The starting design was a nanobody of 113 residues, modelled against a DUF4258 domain-containing protein from a Methanosarcinales archaeon.

Target: MKNPHIKGMESDVIVTLKDPDFIRQSRIDMNVYLFYREIEYNNKNYHMCVVTSKIKRFIITAYITDRIKEGVQIWKK

Starting nanobody: QVQLQESGGGLVQPGGSLRLSCAASGTSSSTVIMGWYRQAPGKERELVASIIGSPVTDYAESVEGRFTISRDNVKNTLYLQMNSLKPEDTAMYYCRDLLTGSWGQGTQVTVSS

In silico complex, binder last:
């Protein structure tokens, strides 16, 4: 995985998949699921978003964001 | 590297149930996307069920409604609950860590009257 926005944050990606705060299904691609977990970064609260493909069964990308994309919320802790 | 060990296979009559377990040891980073595969004699290995995290699951059509994949993050263990077993479910069952590509050694399930 070579995404410069998540370099050094691989454990946060894993925790986000194992213990998300909520999950949204993409309206554009129904096989795409966005796992969100609140994280603290530089003393501010953001979310880690891990984007996955159900049918391809892998991580598409991951990033830190202050915005939650629109989608169908399918699960909440 | 992750090491995967399946258990819970055996001989069961049609209509019976089994629960397979897959214990993972090694780094926790290697068990977030997991799958169960099976290989019947003379056939290719096929995906039966997959899980991303805990709630995002997918199943082969032939087992949907009868099999349930789940995980226990505390025990670092993947499960396959198999209900309403049929003779065509007879196969060697393998768990797989889909991020690393690692396979377990397999556990035999035989459904026979």
């Amino acid at each position: 995985m070579k995404n410069p926005h998540i370099k050094g944050m691989e454990s946060d990606v894993i925790v986000t998949l194992k213990d998300p705060d909520f999950i949204r299904q993409s309206r554009i691609d129904m096989n795409v699921y966005l796992f969100y977990r609140e994280i603290e970064y530089n003393n501010k609260n953001y979310h880690m978003c891990v984007v996955t493909s159900k049918i391809k069964r892998f991580i598409i990308t991951a990033y830190i964001t202050d915005r939650i994309k629109e989608g169908v919320q399918i699960w909440k802790k | 590297q992750v090491q995967l060990q399946e258990s819970g296979g055996g001989l069961v009559q049609p209509g019976g149930s089994l629960r397979l377990s897959c214990a993972a040891s090694g780094t926790s980073s290697s068990t977030v996307i997991m799958g169960w595969y099976r290989q019947a004699p003379g056939k290719e290995r096929e995906l039966v069920a997959s899980i991303i995290g805990s709630p995002v699951t997918d199943y082969a059509e032939s087992v949907e409604g009868r099999f349930t994949i789940s995980r226990d993050n505390v025990k670092n263990t993947l499960y396959l609950q198999m209900n309403s077993l049929k003779p065509e479910d007879t196969a060697m069952y393998y768990c797989r860590d889909l991020l690393t590509g690692s396979w377990g050694q397999g556990t035999q399930v035989t459904v026979s009257s």

Residues are numbered sequentially along each chain, without an antibody numbering scheme. All structures and outcomes were computed, and none was checked by experiment.

The binder's V32, in CDR1, rested on the target's helical I14, L17 and K18. In CDR2, I52 met target F35 and T52, P55 met target I23 and W75, and V56 met target Y33, F35 and K54. Binder I33, L47, S50 and L98 surrounded target R57, which formed a salt bridge with binder D58. Each round made replacements in the incumbent, the best design so far.

Round 1 combined S28Q and S50D, and the variant was predicted to bind worse. Binder S28 had no steady contact, while S50 lay against target R57. Aspartate might seem a natural partner for arginine, but the variant could not be placed reliably, leaving the cause unclear.

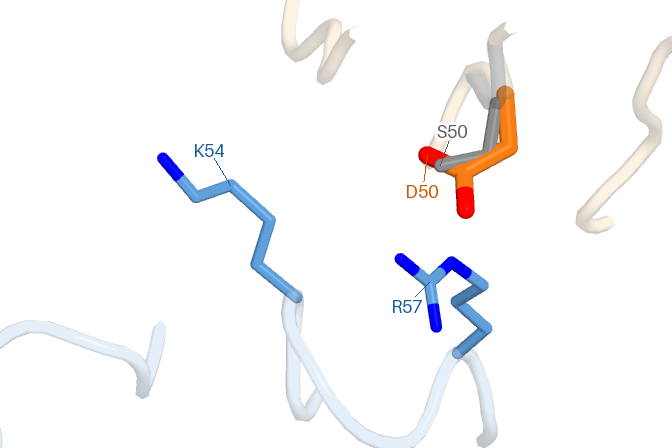
S50D overlaid on the incumbent's pose near target K54 and R57, with the old side chain gray, the new one orange and target residues blue. Throughout, dashed lines are the polar contacts of just the one model drawn; only those that persist from model to model count as bonds in the text.

Round 2 tried T57Y, and the modelled interaction got weaker. The binder's threonine had only grazed target K54, and the tyrosine variant had no dependable pose. That faint contact does little to explain the loss.

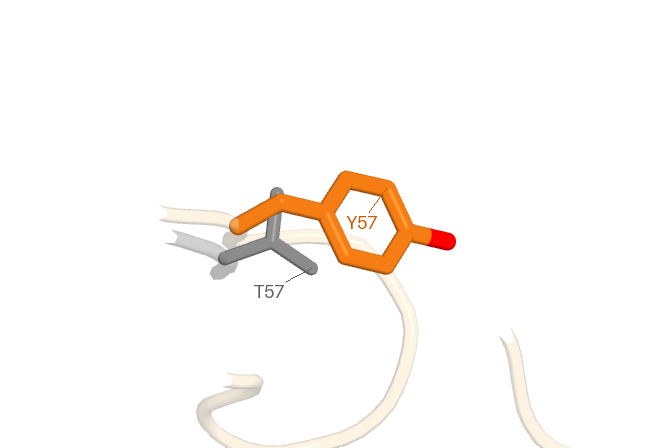
T57Y, with no target residue close enough to draw.

Round 3 paired S29D with L98F and was predicted to bind far better, becoming the incumbent. Binder D29 brushed target I14 and K18, where serine had made no steady contact. In CDR3, F98 kept the leucine's contact with target R57, and binder V56 also reached target I23. An acid near lysine and an aromatic ring against arginine are both plausible gains, but neither was tested alone.

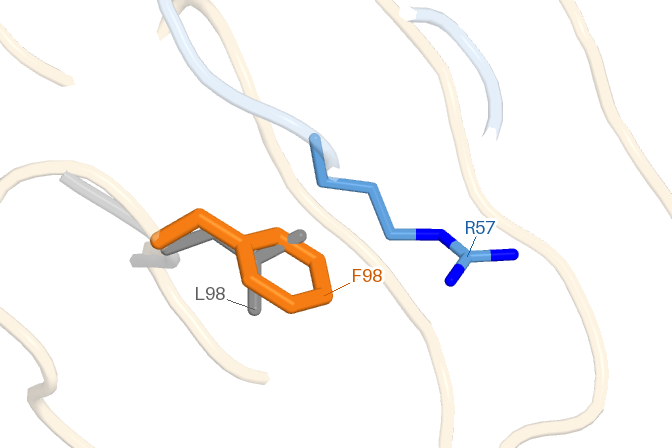
L98F beside target R57.

With I52V and F98Y in round 4, the modelled interaction became much weaker. The shorter V52 lost target F35 and T52, and Y98 moved from target R57 to F58. Binder L47 also lost its contact with that arginine, and D58 its salt bridge, suggesting a broad rearrangement.

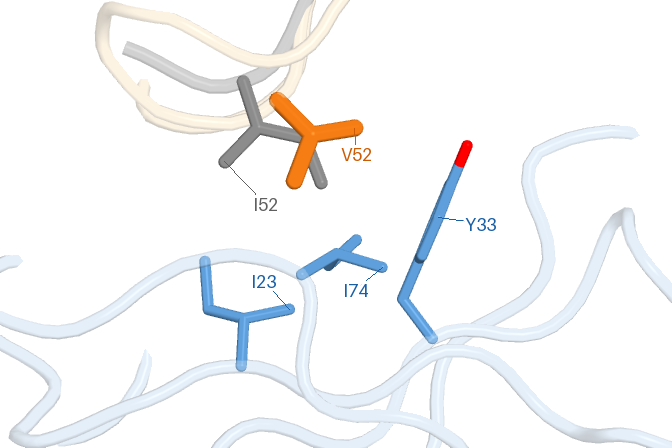
I52V with the old binder overlaid on the new pose, near target I23, Y33 and I74.

Round 5 made the single replacement V56G, and predicted binding fell sharply. Valine had nestled among target I23, Y33, F35 and K54, whereas the glycine variant found no convincing placement. Removing the side chain probably emptied a largely hydrophobic site and loosened the loop.

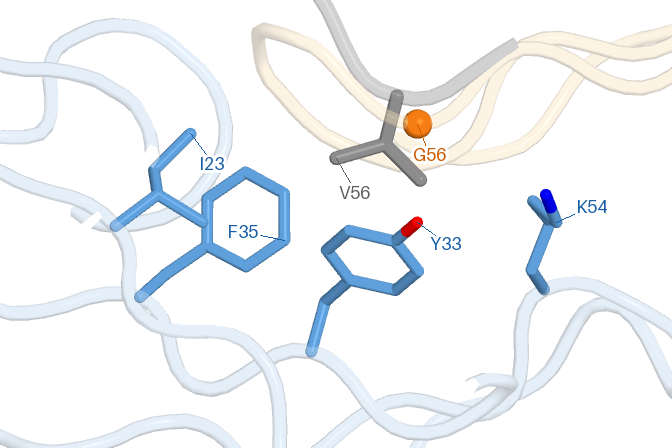
V56G overlaid on the incumbent's pose amid target I23, Y33, F35 and K54.

Round 6 introduced S50R and L99H, which together were predicted to bind far worse. In the incumbent, S50 hydrogen-bonded to target R57 and L99 skimmed target I14 and I59. No reliable pose remained. A second arginine beside the target's could bring crowding and repulsion, though the histidine may have contributed.

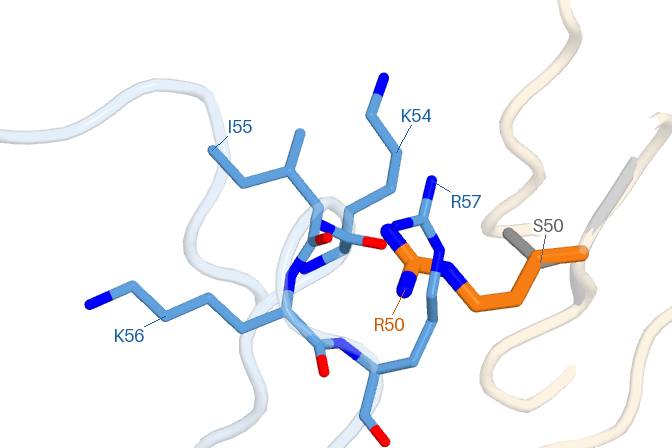
S50R overlaid on the incumbent's pose near target K54, I55, K56 and R57.

In round 7, S54P and V56I made the modelled interaction stronger, and both were carried forward. Binder S54 had lacked steady contacts, while proline lightly touched target L17, K18, P20, I23 and F35. I56 kept the valine's partners, and binder L99 settled against target I59. A stiffer loop or a better filled hydrophobic site could account for the gain.

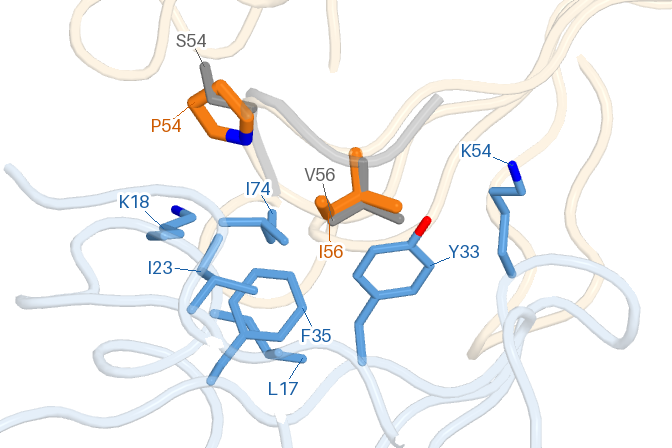
S54P and V56I among target L17, K18, I23, Y33, F35 and K54.

Round 8 brought D29V and F98G, and predicted binding was much worse. Binder D29 had been making a backbone-mediated hydrogen bond with target K18, and F98 had leaned on target R57. With both the charge and the ring gone, the pose was uncertain, and either loss could have been responsible.

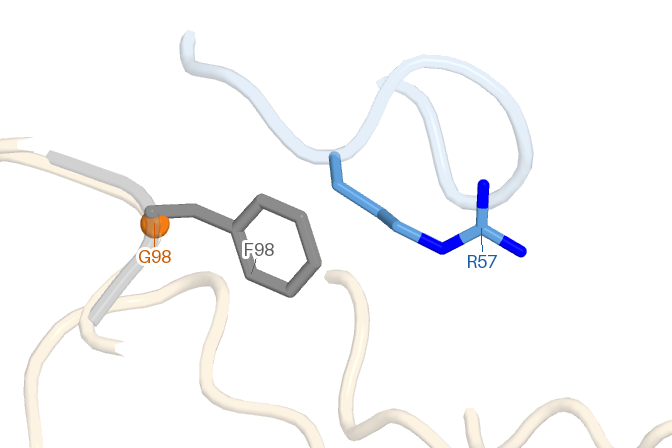
F98G overlaid on the incumbent's pose beside target R57.

S50F and F98W, in round 9, greatly weakened the modelled interaction. Both binder positions had contacted target R57, and the variant had no trustworthy pose. Two larger side chains may have overcrowded the arginine, and phenylalanine could not supply the serine's hydrogen bond.

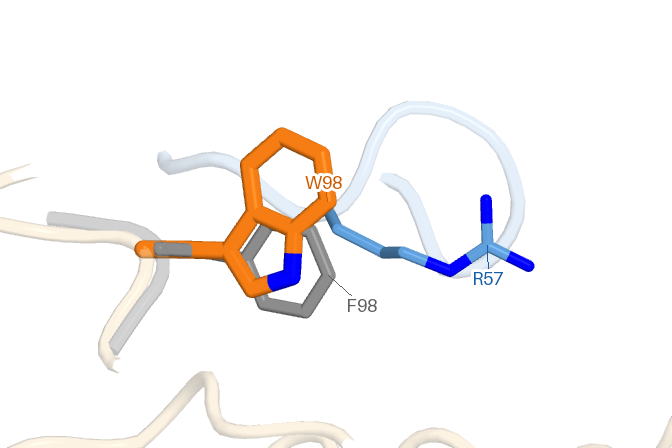
F98W overlaid on the incumbent's pose beside target R57.

Round 10 tested I33Y with P55F, and the pair was predicted to bind far worse. Binder Y33 kept its packing on target R57 and F58 and added hydrogen bonds to the backbone of target S53, R57 and F58. F55 retained target I23 and W75. However, binder S50 lost both its hydrogen bond and its packing with target R57, which may have outweighed the new contacts.

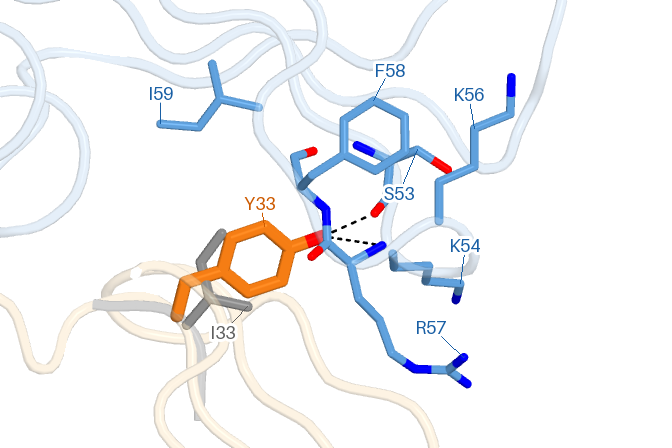
I33Y near target S53, R57 and F58.

For round 11 the replacements were P54Y and I56V, and the modelled interaction got weaker. Valine kept the isoleucine's partners. Tyrosine only grazed target L17 and W75, giving up the proline's light contacts with target K18, P20, I23 and F35, so position 54 was the likelier cause.

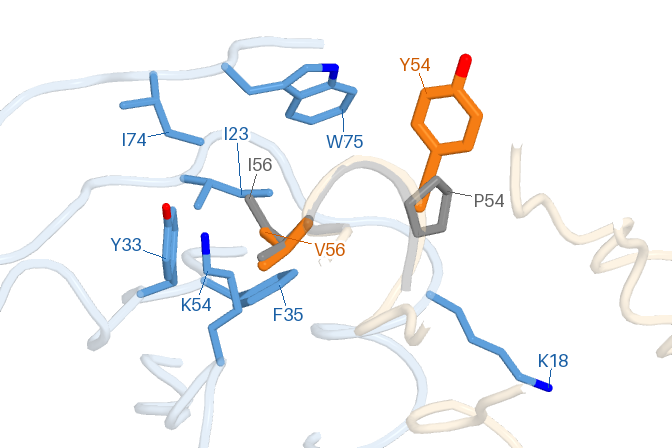
P54Y and I56V near target K18, I23, Y33, F35 and W75.

Round 12 joined V32Q to G53I and was predicted to bind much worse. The polar Q32 lost the valine's hold on target I14, L17 and K18. Where glycine had brushed target L17, I53 lay against target P20, I23 and W75, but in a different overall pose. The new contacts apparently did not compensate.

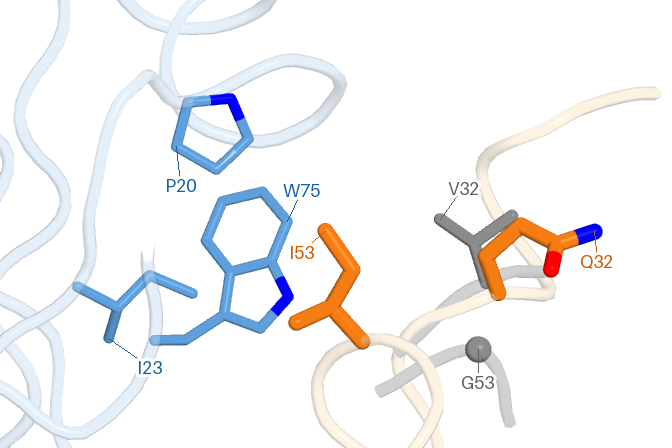
G53I and V32Q with the old binder overlaid on the new pose, near target P20, I23 and W75.

After I52K and P55Y in round 13, the modelled interaction was far weaker. Binder I52 had rested on target F35 and T52, and P55 on target I23 and W75; the variant could not be positioned with confidence. Burying a charged lysine there would probably be costly, although the tyrosine's effect was not separated.

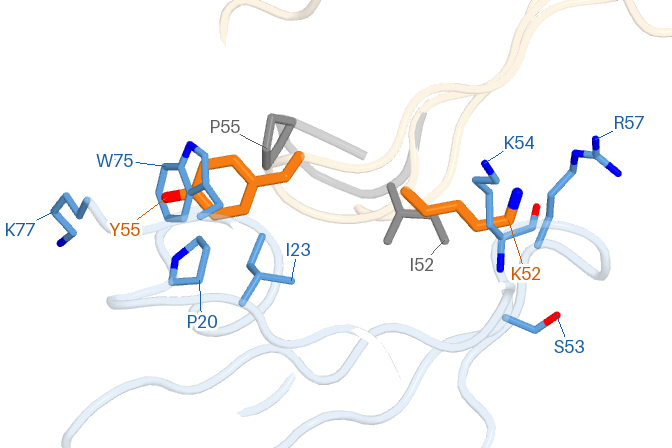
I52K and P55Y overlaid on the incumbent's pose near target I23, K54, R57 and W75.

Round 14 took P54Y alone, and predicted binding dropped steeply. Tyrosine packed against target W75 in place of the proline's spread of light contacts, and framework residue N73 lost its packing on target K18. This suggested that the compact ring suited the loop better. The contacts do not explain why the loss was milder alongside I56V in round 11.

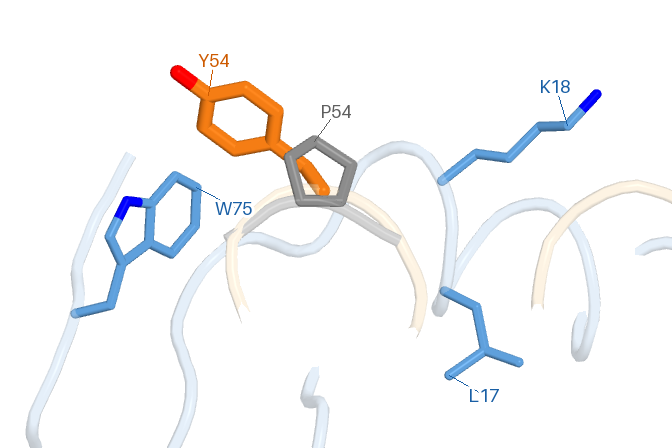
P54Y near target L17, K18 and W75.

Round 15 tried I56R, which was predicted to bind far worse. Isoleucine had sat among target I23, Y33, F35 and K54, and no dependable pose emerged with arginine. A long, positively charged side chain probably fitted poorly in a hydrophobic site bordered by lysine.

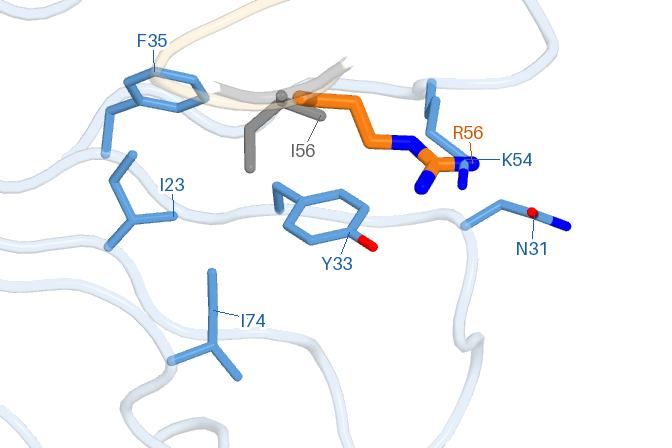
I56R overlaid on the incumbent's pose amid target I23, Y33, F35 and K54.

Round 16 tried P55V, which made the modelled interaction much stronger and gave a new incumbent. Valine kept the contact with target W75 but not with target I23, while the neighbouring binder P54 now packed against target P20 and W75. Removing the second of two consecutive prolines may have let the loop seat the first more snugly.

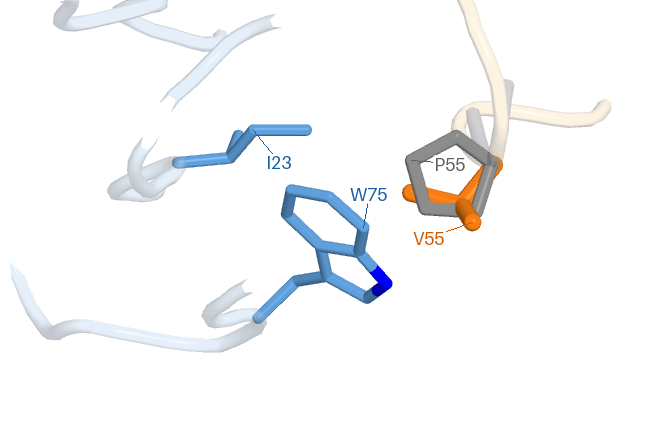
P55V beside target I23 and W75.

In round 17, I56F with D58N was predicted to bind much worse. Binder I56 had filled the site by target Y33 and F35, and D58 had paired with target R57. The variant lacked a reliable pose, which could reflect an oversized ring, the missing charge or both.

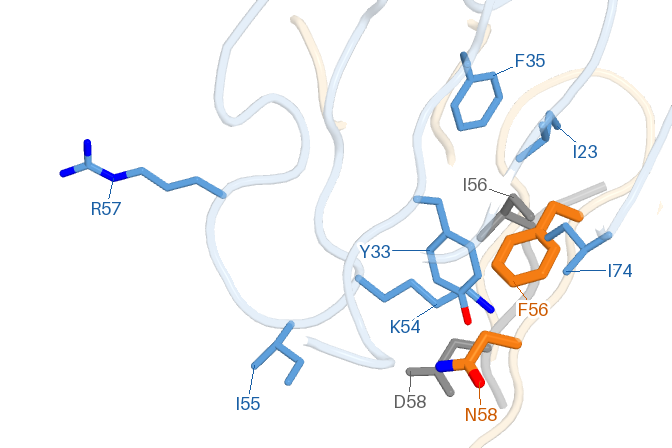
I56F and D58N overlaid on the incumbent's pose near target Y33, F35, K54 and R57.

Round 18 isolated D58N, and the modelled interaction became far weaker. Asparagine still touched target K54 but formed no salt bridge. Binder I33 and L47 lost their packing on target R57, and S50 its hydrogen bond, despite new contacts with target F58 and I59. The negative charge seemed to hold the arginine where its other partners could reach it.

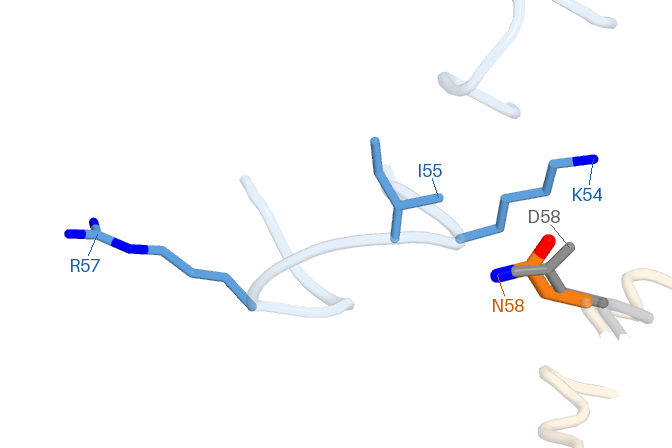
D58N near target K54, I55 and R57.

The best design was the incumbent from round 16, carrying S29D, S54P, P55V, V56I and L98F. It had a confidently modelled interface and was predicted to bind far better than the start.

Final nanobody: QVQLQESGGGLVQPGGSLRLSCAASGTSDSTVIMGWYRQAPGKERELVASIIGPVITDYAESVEGRFTISRDNVKNTLYLQMNSLKPEDTAMYYCRDFLTGSWGQGTQVTVSS

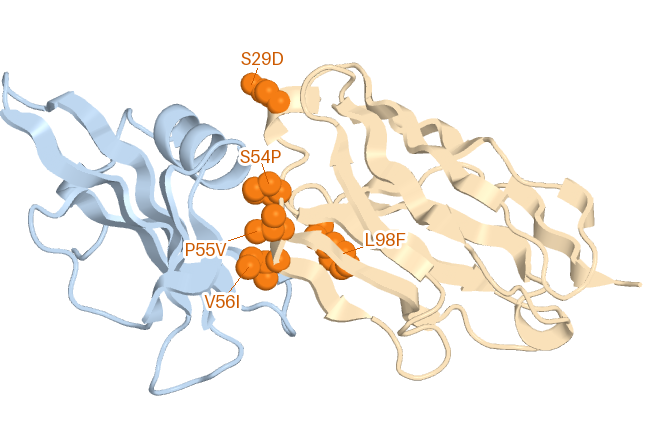
The final complex, with the target pale blue, the binder pale orange and side chains that differ from the start as orange spheres.

The predictions favored a binder that enclosed target R57, with an acid at binder position 58, a small hydrogen-bonding serine at 50, and packing from I33, L47 and F98. They favored a branched aliphatic residue at 56 against target I23, Y33 and F35, and proline at 54 followed by valine against target P20 and W75. The nonpolar binder residues V32 and I52 were also retained, with D29 near target K18, though these were only ever changed in pairs.

The clearest things to avoid, by these predictions, were asparagine at 58, glycine or arginine at 56, and tyrosine at 54 or 57. Variants with charged or bulky residues at 50 also fared poorly, always alongside another replacement. Extra contacts brought no predicted benefit when the arrangement around target R57 was disturbed.